Substitutions in a nanobody against a PC4 domain protein

The starting design is a 117-residue nanobody (VHH) with no dependable predicted placement on its target, a transcriptional coactivator p15 (PC4) C-terminal domain-containing protein from unclassified Elusimicrobiota. All structures and outcomes here are computed rather than measured, so real binding may differ.

Target sequence: MADKVISTFNKNSREKVRVMFTNYQNRDLLDIRACVETDEGLAPTKKGLTISIELIPKLREALEKAEKEIPVKKEEPAPKE

Starting nanobody: QVQLVESGGGLVQSGDSLRLSCTASGRTSSIFFMGWYRQAPGKRRELVADISNFGIIEYADSVKGRFTISRDNTKDTVYLQMNSLKPEDTAVYYCNASTFPPDIDYWGKGTQVTVSS

Backbone model:
Amino acid sequence: MADKVISTFNKNSREKVRVMFTNYQNRDLLDIRACVETDEGLAPTKKGLTISIELIPKLREALEKAEKEIPVKKEEPAPKE
Amino acid sequence: QVQLVESGGGLVQSGDSLRLSCTASGRTSSIFFMGWYRQAPGKRRELVADISNFGIIEYADSVKGRFTISRDNTKDTVYLQMNSLKPEDTAVYYCNASTFPPDIDYWGKGTQVTVSS
Repeated sequence: MADKVISTFNKNSREKVRVMFTNYQNRDLLDIRACVETDEGLAPTKKGLTISIELIPKLREALEKAEKEIPVKKEEPAPKE
Repeated sequence: QVQLVESGGGLVQSGDSLRLSCTASGRTSSIFFMGWYRQAPGKRRELVADISNFGIIEYADSVKGRFTISRDNTKDTVYLQMNSLKPEDTAVYYCNASTFPPDIDYWGKGTQVTVSS
């Protein structure tokens, strides 16, 4: 499988998260990584992980569980008048 | 397989400078990140400095302004210039090289840096 960028989104003012498919020694991998913009495009940093593409469904399930655990910020109800 | 050989450690006085070097050999074509970690007695190994093939550098906050990492890709060698050394910098310094992708870490055996007051 040739390298293919699947998604990018901002991590902070300096970095983006890049999600891409890649291959290493005939193993198809998903790489999720903090990258910085350069004149030649996104450059990877050491902050990231690589997993086999067969593990993507397990990662999706874990992220769904994590999303349900996000704390909800409470606001005081405005008085009605 | 990648082998890493460090040099340049030693015993110095507070305020002195040292320069560490580390040369990678073996299957070095997949190395993307090189850097330095350190471990003092009773502490976890911590990042000191890291540099990518593209020259993206990260430093630990405790060494910013005092240490400078550089890399010679033609020699597969990384350097750490350590200025204004403090007793708190005393540690075993380990060279690290990482592939990408996947992230496989290789470690040197470490070199002792001791800074006396």

Numbering runs sequentially along each chain and follows no antibody scheme. All substitutions are in the nanobody, and each variant is built on and compared with the current lead, the best design so far.

The first variant combines p.Phe33Leu in CDR1 with p.Phe100Tyr in CDR3, where neither phenylalanine has assignable contacts. It comes out behind in the prediction and is dropped. Its placement is also uncertain, so contacts offer no explanation, and neither substitution can be singled out.

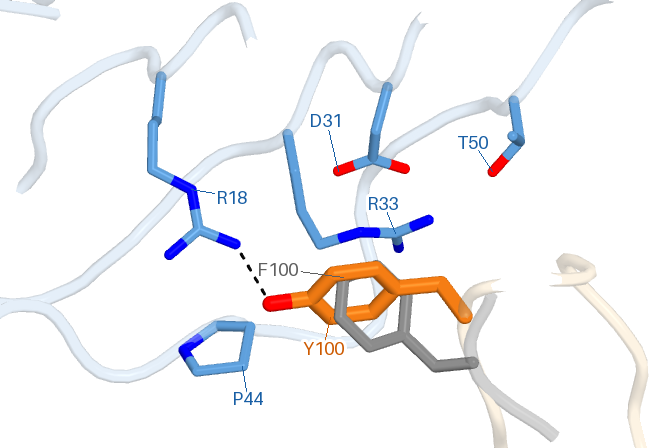
The p.Phe100Tyr site, with the old side chain in gray, the new one in orange, and target residues including Asp31, Arg33 and Pro44 in blue. Throughout, dashed lines are the polar contacts of just the one model drawn; a bond that most other predictions lack is treated as absent in the text.

Next, p.Asp50Glu lengthens an acidic CDR2 residue that has no defined partner. Predicted affinity is about the same, and the starting design stays. The extra methylene leaves the binding mode unresolved.

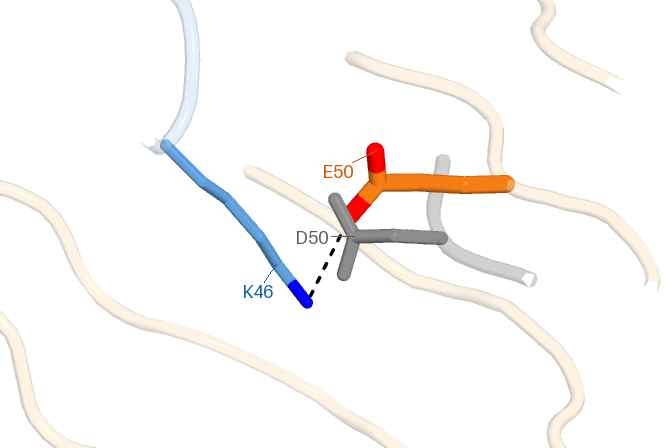
The p.Asp50Glu site with target Lys46.

In CDR3, p.Asp103Val replaces another aspartate without defined contacts. This variant comes out ahead in the prediction and becomes the current lead. The nanobody now takes a definite position, with Val103 against target Lys46. A likely reason is that valine can lie along the hydrocarbon part of a long side chain without the cost of stripping water from a carboxylate.

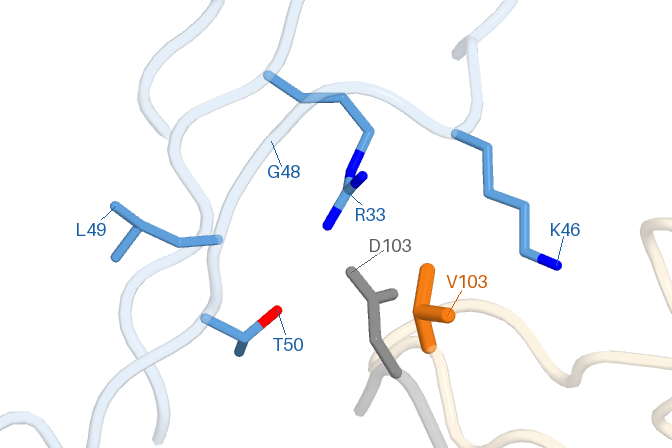
The p.Asp103Val site with target residues including Arg33, Lys46 and Thr50.

With p.Asn53Ser, the change is at a CDR2 asparagine that makes no consistent contact. The prediction is essentially level, and Asn53 stays. Serine finds no lasting partner either, which probably explains the indifference.

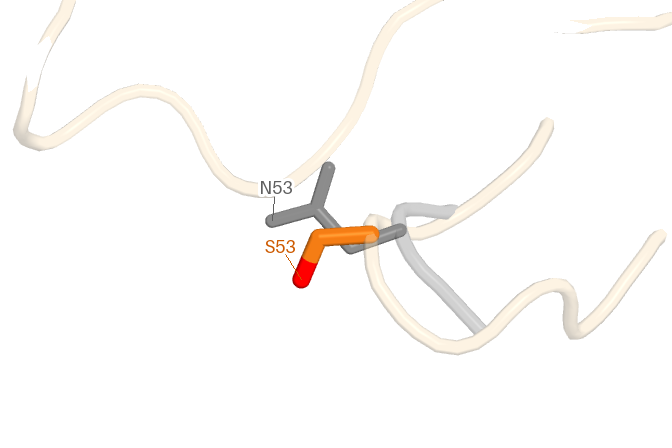
The p.Asn53Ser site, with no target residue near enough to draw.

The substitution p.Ser98Lys replaces a CDR3 serine that hydrogen-bonds to target Lys46. It is computed to be favorable and is carried forward. Lys98 lies against Lys46, and the surrounding interface rearranges. Target Lys46 gives up a hydrogen bond with binder Asn96 and trades its salt bridge with binder Asp105 for one with binder Asp50. Binder Phe32 gains target Thr45, while binder Phe54 leaves target Pro44 and gains Thr38. Lysines can touch through their methylenes while keeping their charges apart, though the benefit may come from the wider rearrangement.

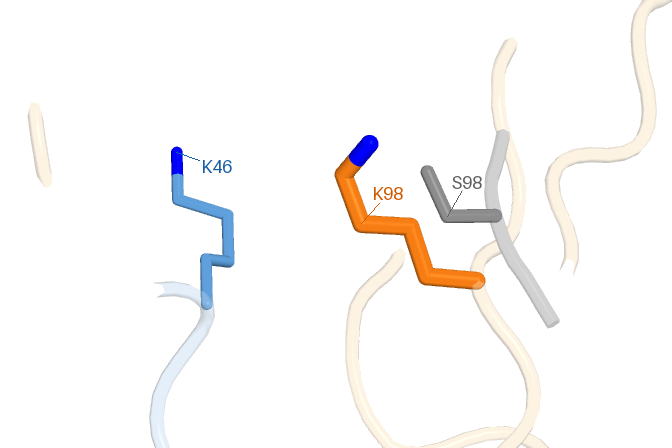
The p.Ser98Lys site with target Lys46.

In CDR1, p.Phe33Gln removes a ring that rests on target Lys46. Predicted affinity is higher, making this the current lead. Gln33 only grazes Lys46, but binder Phe32 now reaches that lysine and binder Val103 meets target Arg33. The slimmer, more flexible side chain may let its neighbors settle onto the target.

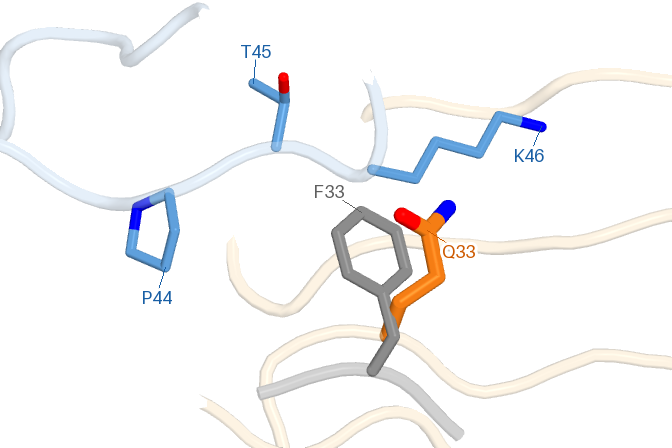
The p.Phe33Gln site with target Pro44, Thr45 and Lys46.

The next variant pairs p.Phe54Val in CDR2 with p.Asn96Asp in CDR3. Phe54 sits against target Thr38 and Ala43, whereas Asn96 now has no persistent partner. The pair comes out ahead in the prediction, and both are kept. Val54 brushes target Val36, Thr38 and Ala43, and Asp96 makes no consistent contact. Less crowding at 54 or added negative charge toward a basic target patch could be responsible, but the contacts do not settle it and the two effects cannot be separated.

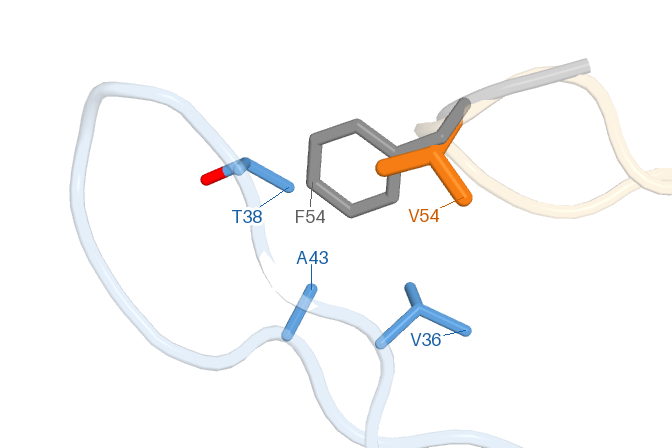
The p.Phe54Val site with target Val36, Thr38 and Ala43.

In CDR3, p.Pro102Ala replaces a proline nestled against target Thr22, Tyr24 and Leu29. Predicted affinity is much lower, so proline stays. Alanine keeps only Tyr24, and closer contact between binder Val54 and target Thr38 does not compensate. The proline ring probably both covers this patch on the target's strands and holds the loop in shape.

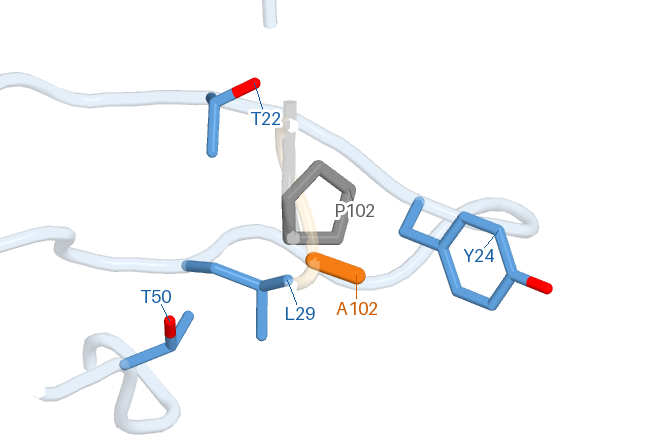
The p.Pro102Ala site with target Thr22, Tyr24, Leu29 and Thr50.

With p.Phe32Met, a flexible chain replaces the CDR1 ring lying along target Pro44, Thr45 and Lys46. The change is computed to be unfavorable and is not kept. Met32 holds Thr45 and Lys46 but loses Pro44. Elsewhere, binder Val54 sits closer to target Thr38 and Ala43, binder Pro102 trades target Thr22 for Thr50, and binder Val103 loses target Arg33. This suggests that the flat ring helps position the other loops too.

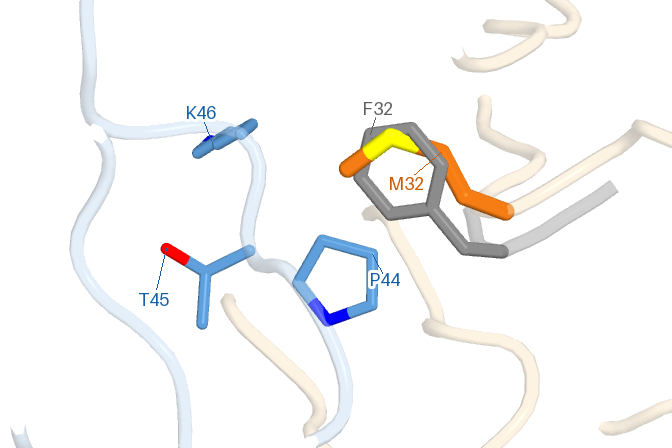
The p.Phe32Met site with target Pro44, Thr45 and Lys46.

The substitution p.Phe100Leu alters a CDR3 residue spanning target Met20, Asp31, Arg33 and Pro44. The variant comes out far behind in the prediction and is set aside. Leucine reaches only Arg33 and Pro44. Binder Pro102 and Val103 lose target Thr22 and Arg33 respectively, although binder Val54 moves onto target Ala43. Hydrophobicity alone seems insufficient here, as leucine lacks the reach and flat face of a ring.

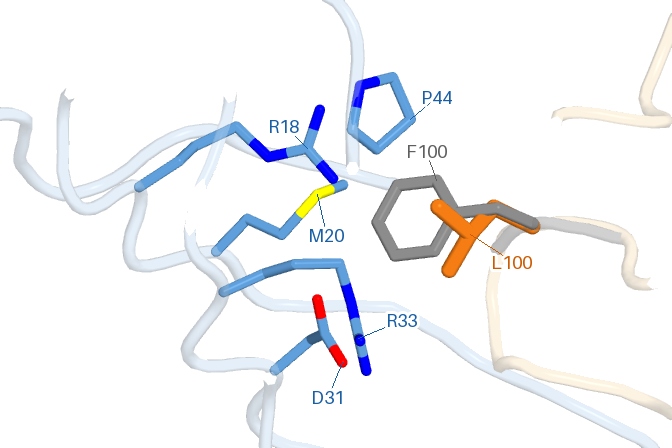
The p.Phe100Leu site with target Arg18, Met20, Asp31, Arg33 and Pro44.

Next, p.Val103Asp restores the original residue where valine rests against target Arg33. Predicted affinity is far lower, and Val103 stays. The nanobody can no longer be placed reliably. An acid beside arginine might look attractive, but a salt bridge needs suitable geometry, and both directions of this swap suggest a preference for nonpolar contact.

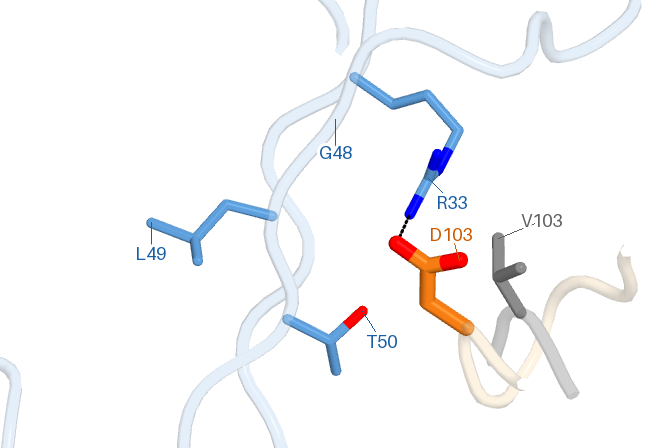
The p.Val103Asp site with target Arg33, Gly48, Leu49 and Thr50.

Another variant joins p.Gln33Asp to p.Phe100Leu. Gln33 skims target Lys46, and Phe100 covers target Met20, Asp31, Arg33 and Pro44. The combination is computed to be strongly unfavorable and is discarded. No clear binding mode remains. Leucine alone already carries a large predicted penalty, so aspartate evidently fails to rescue it, but its own effect is not isolated.

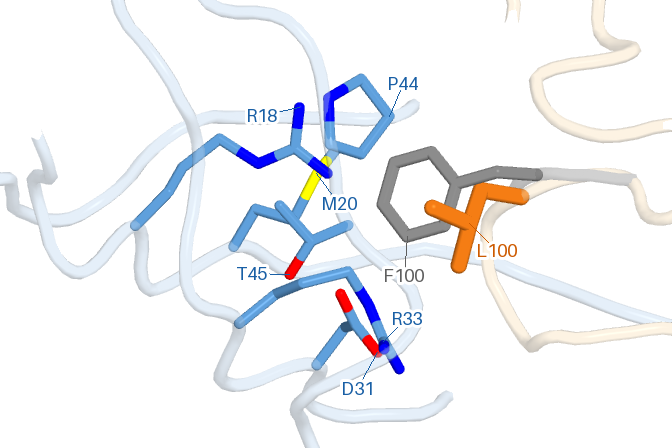
The p.Phe100Leu site in the paired variant, with target residues including Met20, Asp31, Arg33 and Pro44.

In CDR2, p.Val54Gly removes a side chain in light contact with target Val36, Thr38 and Ala43. Predicted affinity is lower, and valine is retained. Glycine only grazes Thr38, and binder Pro102 loses target Thr22. Even light contact may be useful here, or glycine may make the loop too flexible.

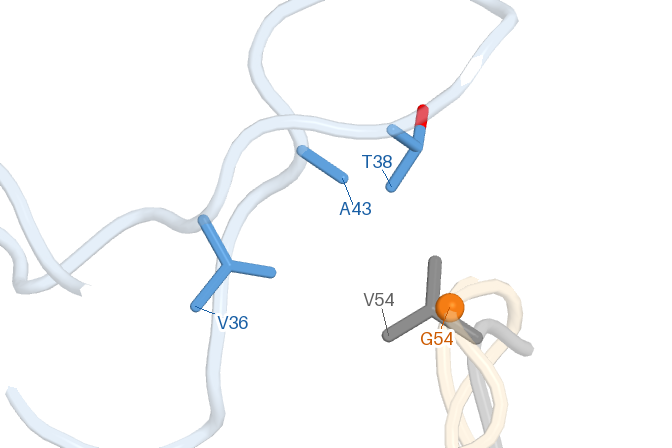
The p.Val54Gly site with target Val36, Thr38 and Ala43.

With p.Phe32Gly, the ring lying on target Pro44, Thr45 and Lys46 is removed. This comes out far behind in the prediction, leaving the current lead in place. The complex loses its defined arrangement. Taken with the milder setback for methionine, this suggests that position 32 needs bulk, with the ring fitting best among the residues tried.

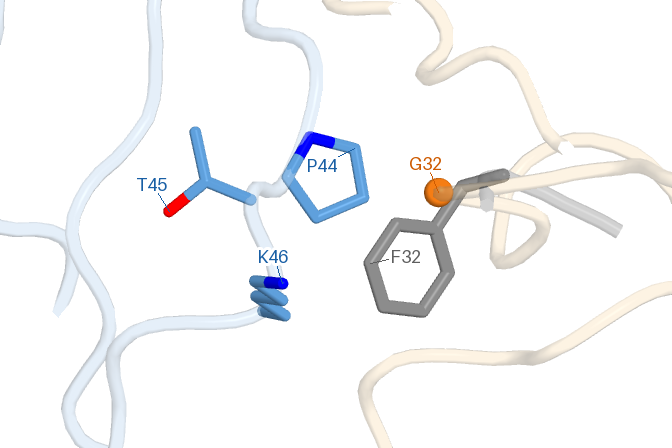
The p.Phe32Gly site with target Pro44, Thr45 and Lys46.

The substitution p.Ile56Ala shortens a CDR2 residue that just reaches target Val36. Predicted affinity is roughly unchanged, and Ile56 stays. Alanine has no regular contact with the target, so that glancing interaction probably contributes little.

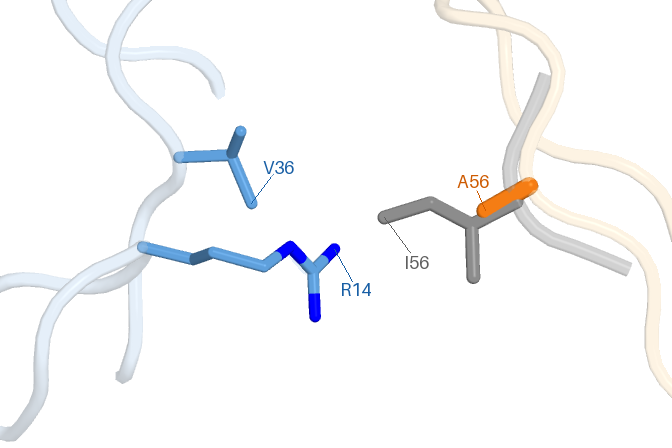
The p.Ile56Ala site with target Arg14 and Val36.

On its own, p.Phe100Tyr adds a hydroxyl to the ring covering target Met20, Asp31, Arg33 and Pro44. It comes out about even in the prediction, so Phe100 remains. Tyrosine preserves those contacts and adds a hydrogen bond to Asp31, which may only repay the cost of taking both polar groups away from water. Set beside leucine, this points to the aromatic ring as the important feature.

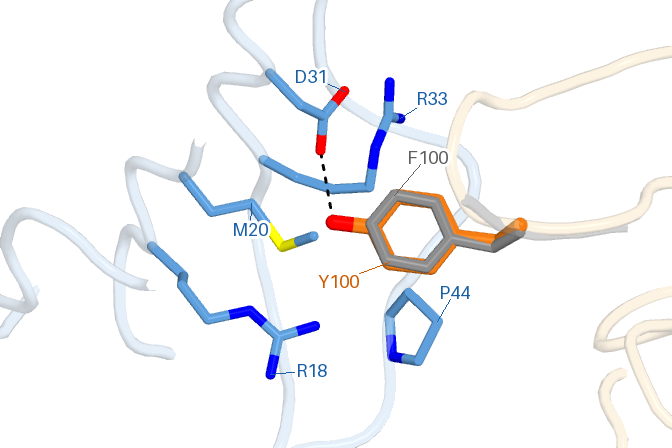
The p.Phe100Tyr site with target Arg18, Met20, Asp31, Arg33 and Pro44.

In CDR1, p.Gln33Phe returns the original ring where glutamine lightly meets target Lys46. The reversal is computed to be unfavorable, and Gln33 stays. Phe33 presses on target Thr45 and Lys46, and binder Val54 closes on target Thr38 and Ala43. However, binder Phe32, Pro102 and Val103 lose target Lys46, Thr22 and Arg33 respectively. The ring appears to gain its own contacts at the expense of more useful ones.

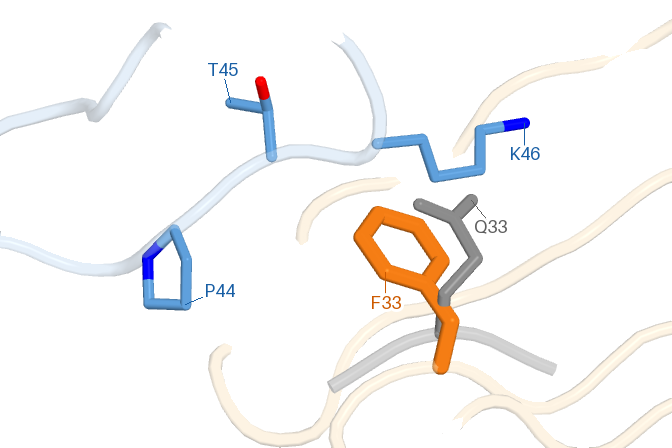
The p.Gln33Phe site with target Pro44, Thr45 and Lys46.

The best design overall carries p.Phe33Gln, p.Phe54Val, p.Asn96Asp, p.Ser98Lys and p.Asp103Val. It comes out far ahead of the start in the prediction, with moderate confidence in the modelled interface.

Final nanobody: QVQLVESGGGLVQSGDSLRLSCTASGRTSSIFQMGWYRQAPGKRRELVADISNVGIIEYADSVKGRFTISRDNTKDTVYLQMNSLKPEDTAVYYCDAKTFPPVIDYWGKGTQVTVSS

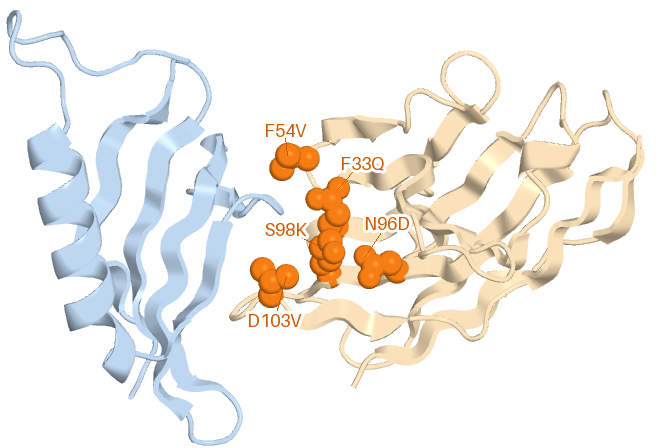
The whole final complex, with the target in pale blue, the nanobody in pale orange, and side chains that differ from the start as orange spheres.

For this target, the predictions favor a largely nonpolar CDR3 lying across the strands. That means an aromatic residue at binder position 100 over target Met20, Asp31, Arg33 and Pro44, proline at 102 against target Thr22, Tyr24 and Leu29, and valine at 103 beside target Arg33. Binder Pro101 and Ile104 extend this surface, though neither is varied. On the target's Pro44 to Lys46 stretch, the predictions favor phenylalanine at binder position 32 with glutamine next to it at 33. Binder Lys98 lies along target Lys46, which forms salt bridges with binder Asp50 and Glu58.

The choices computed to be unfavorable are methionine or glycine at binder position 32, phenylalanine at 33, glycine at 54, leucine at 100, alanine at 102 and aspartate at 103. Positions 53 and 56 accept the smaller residues tried with little predicted effect.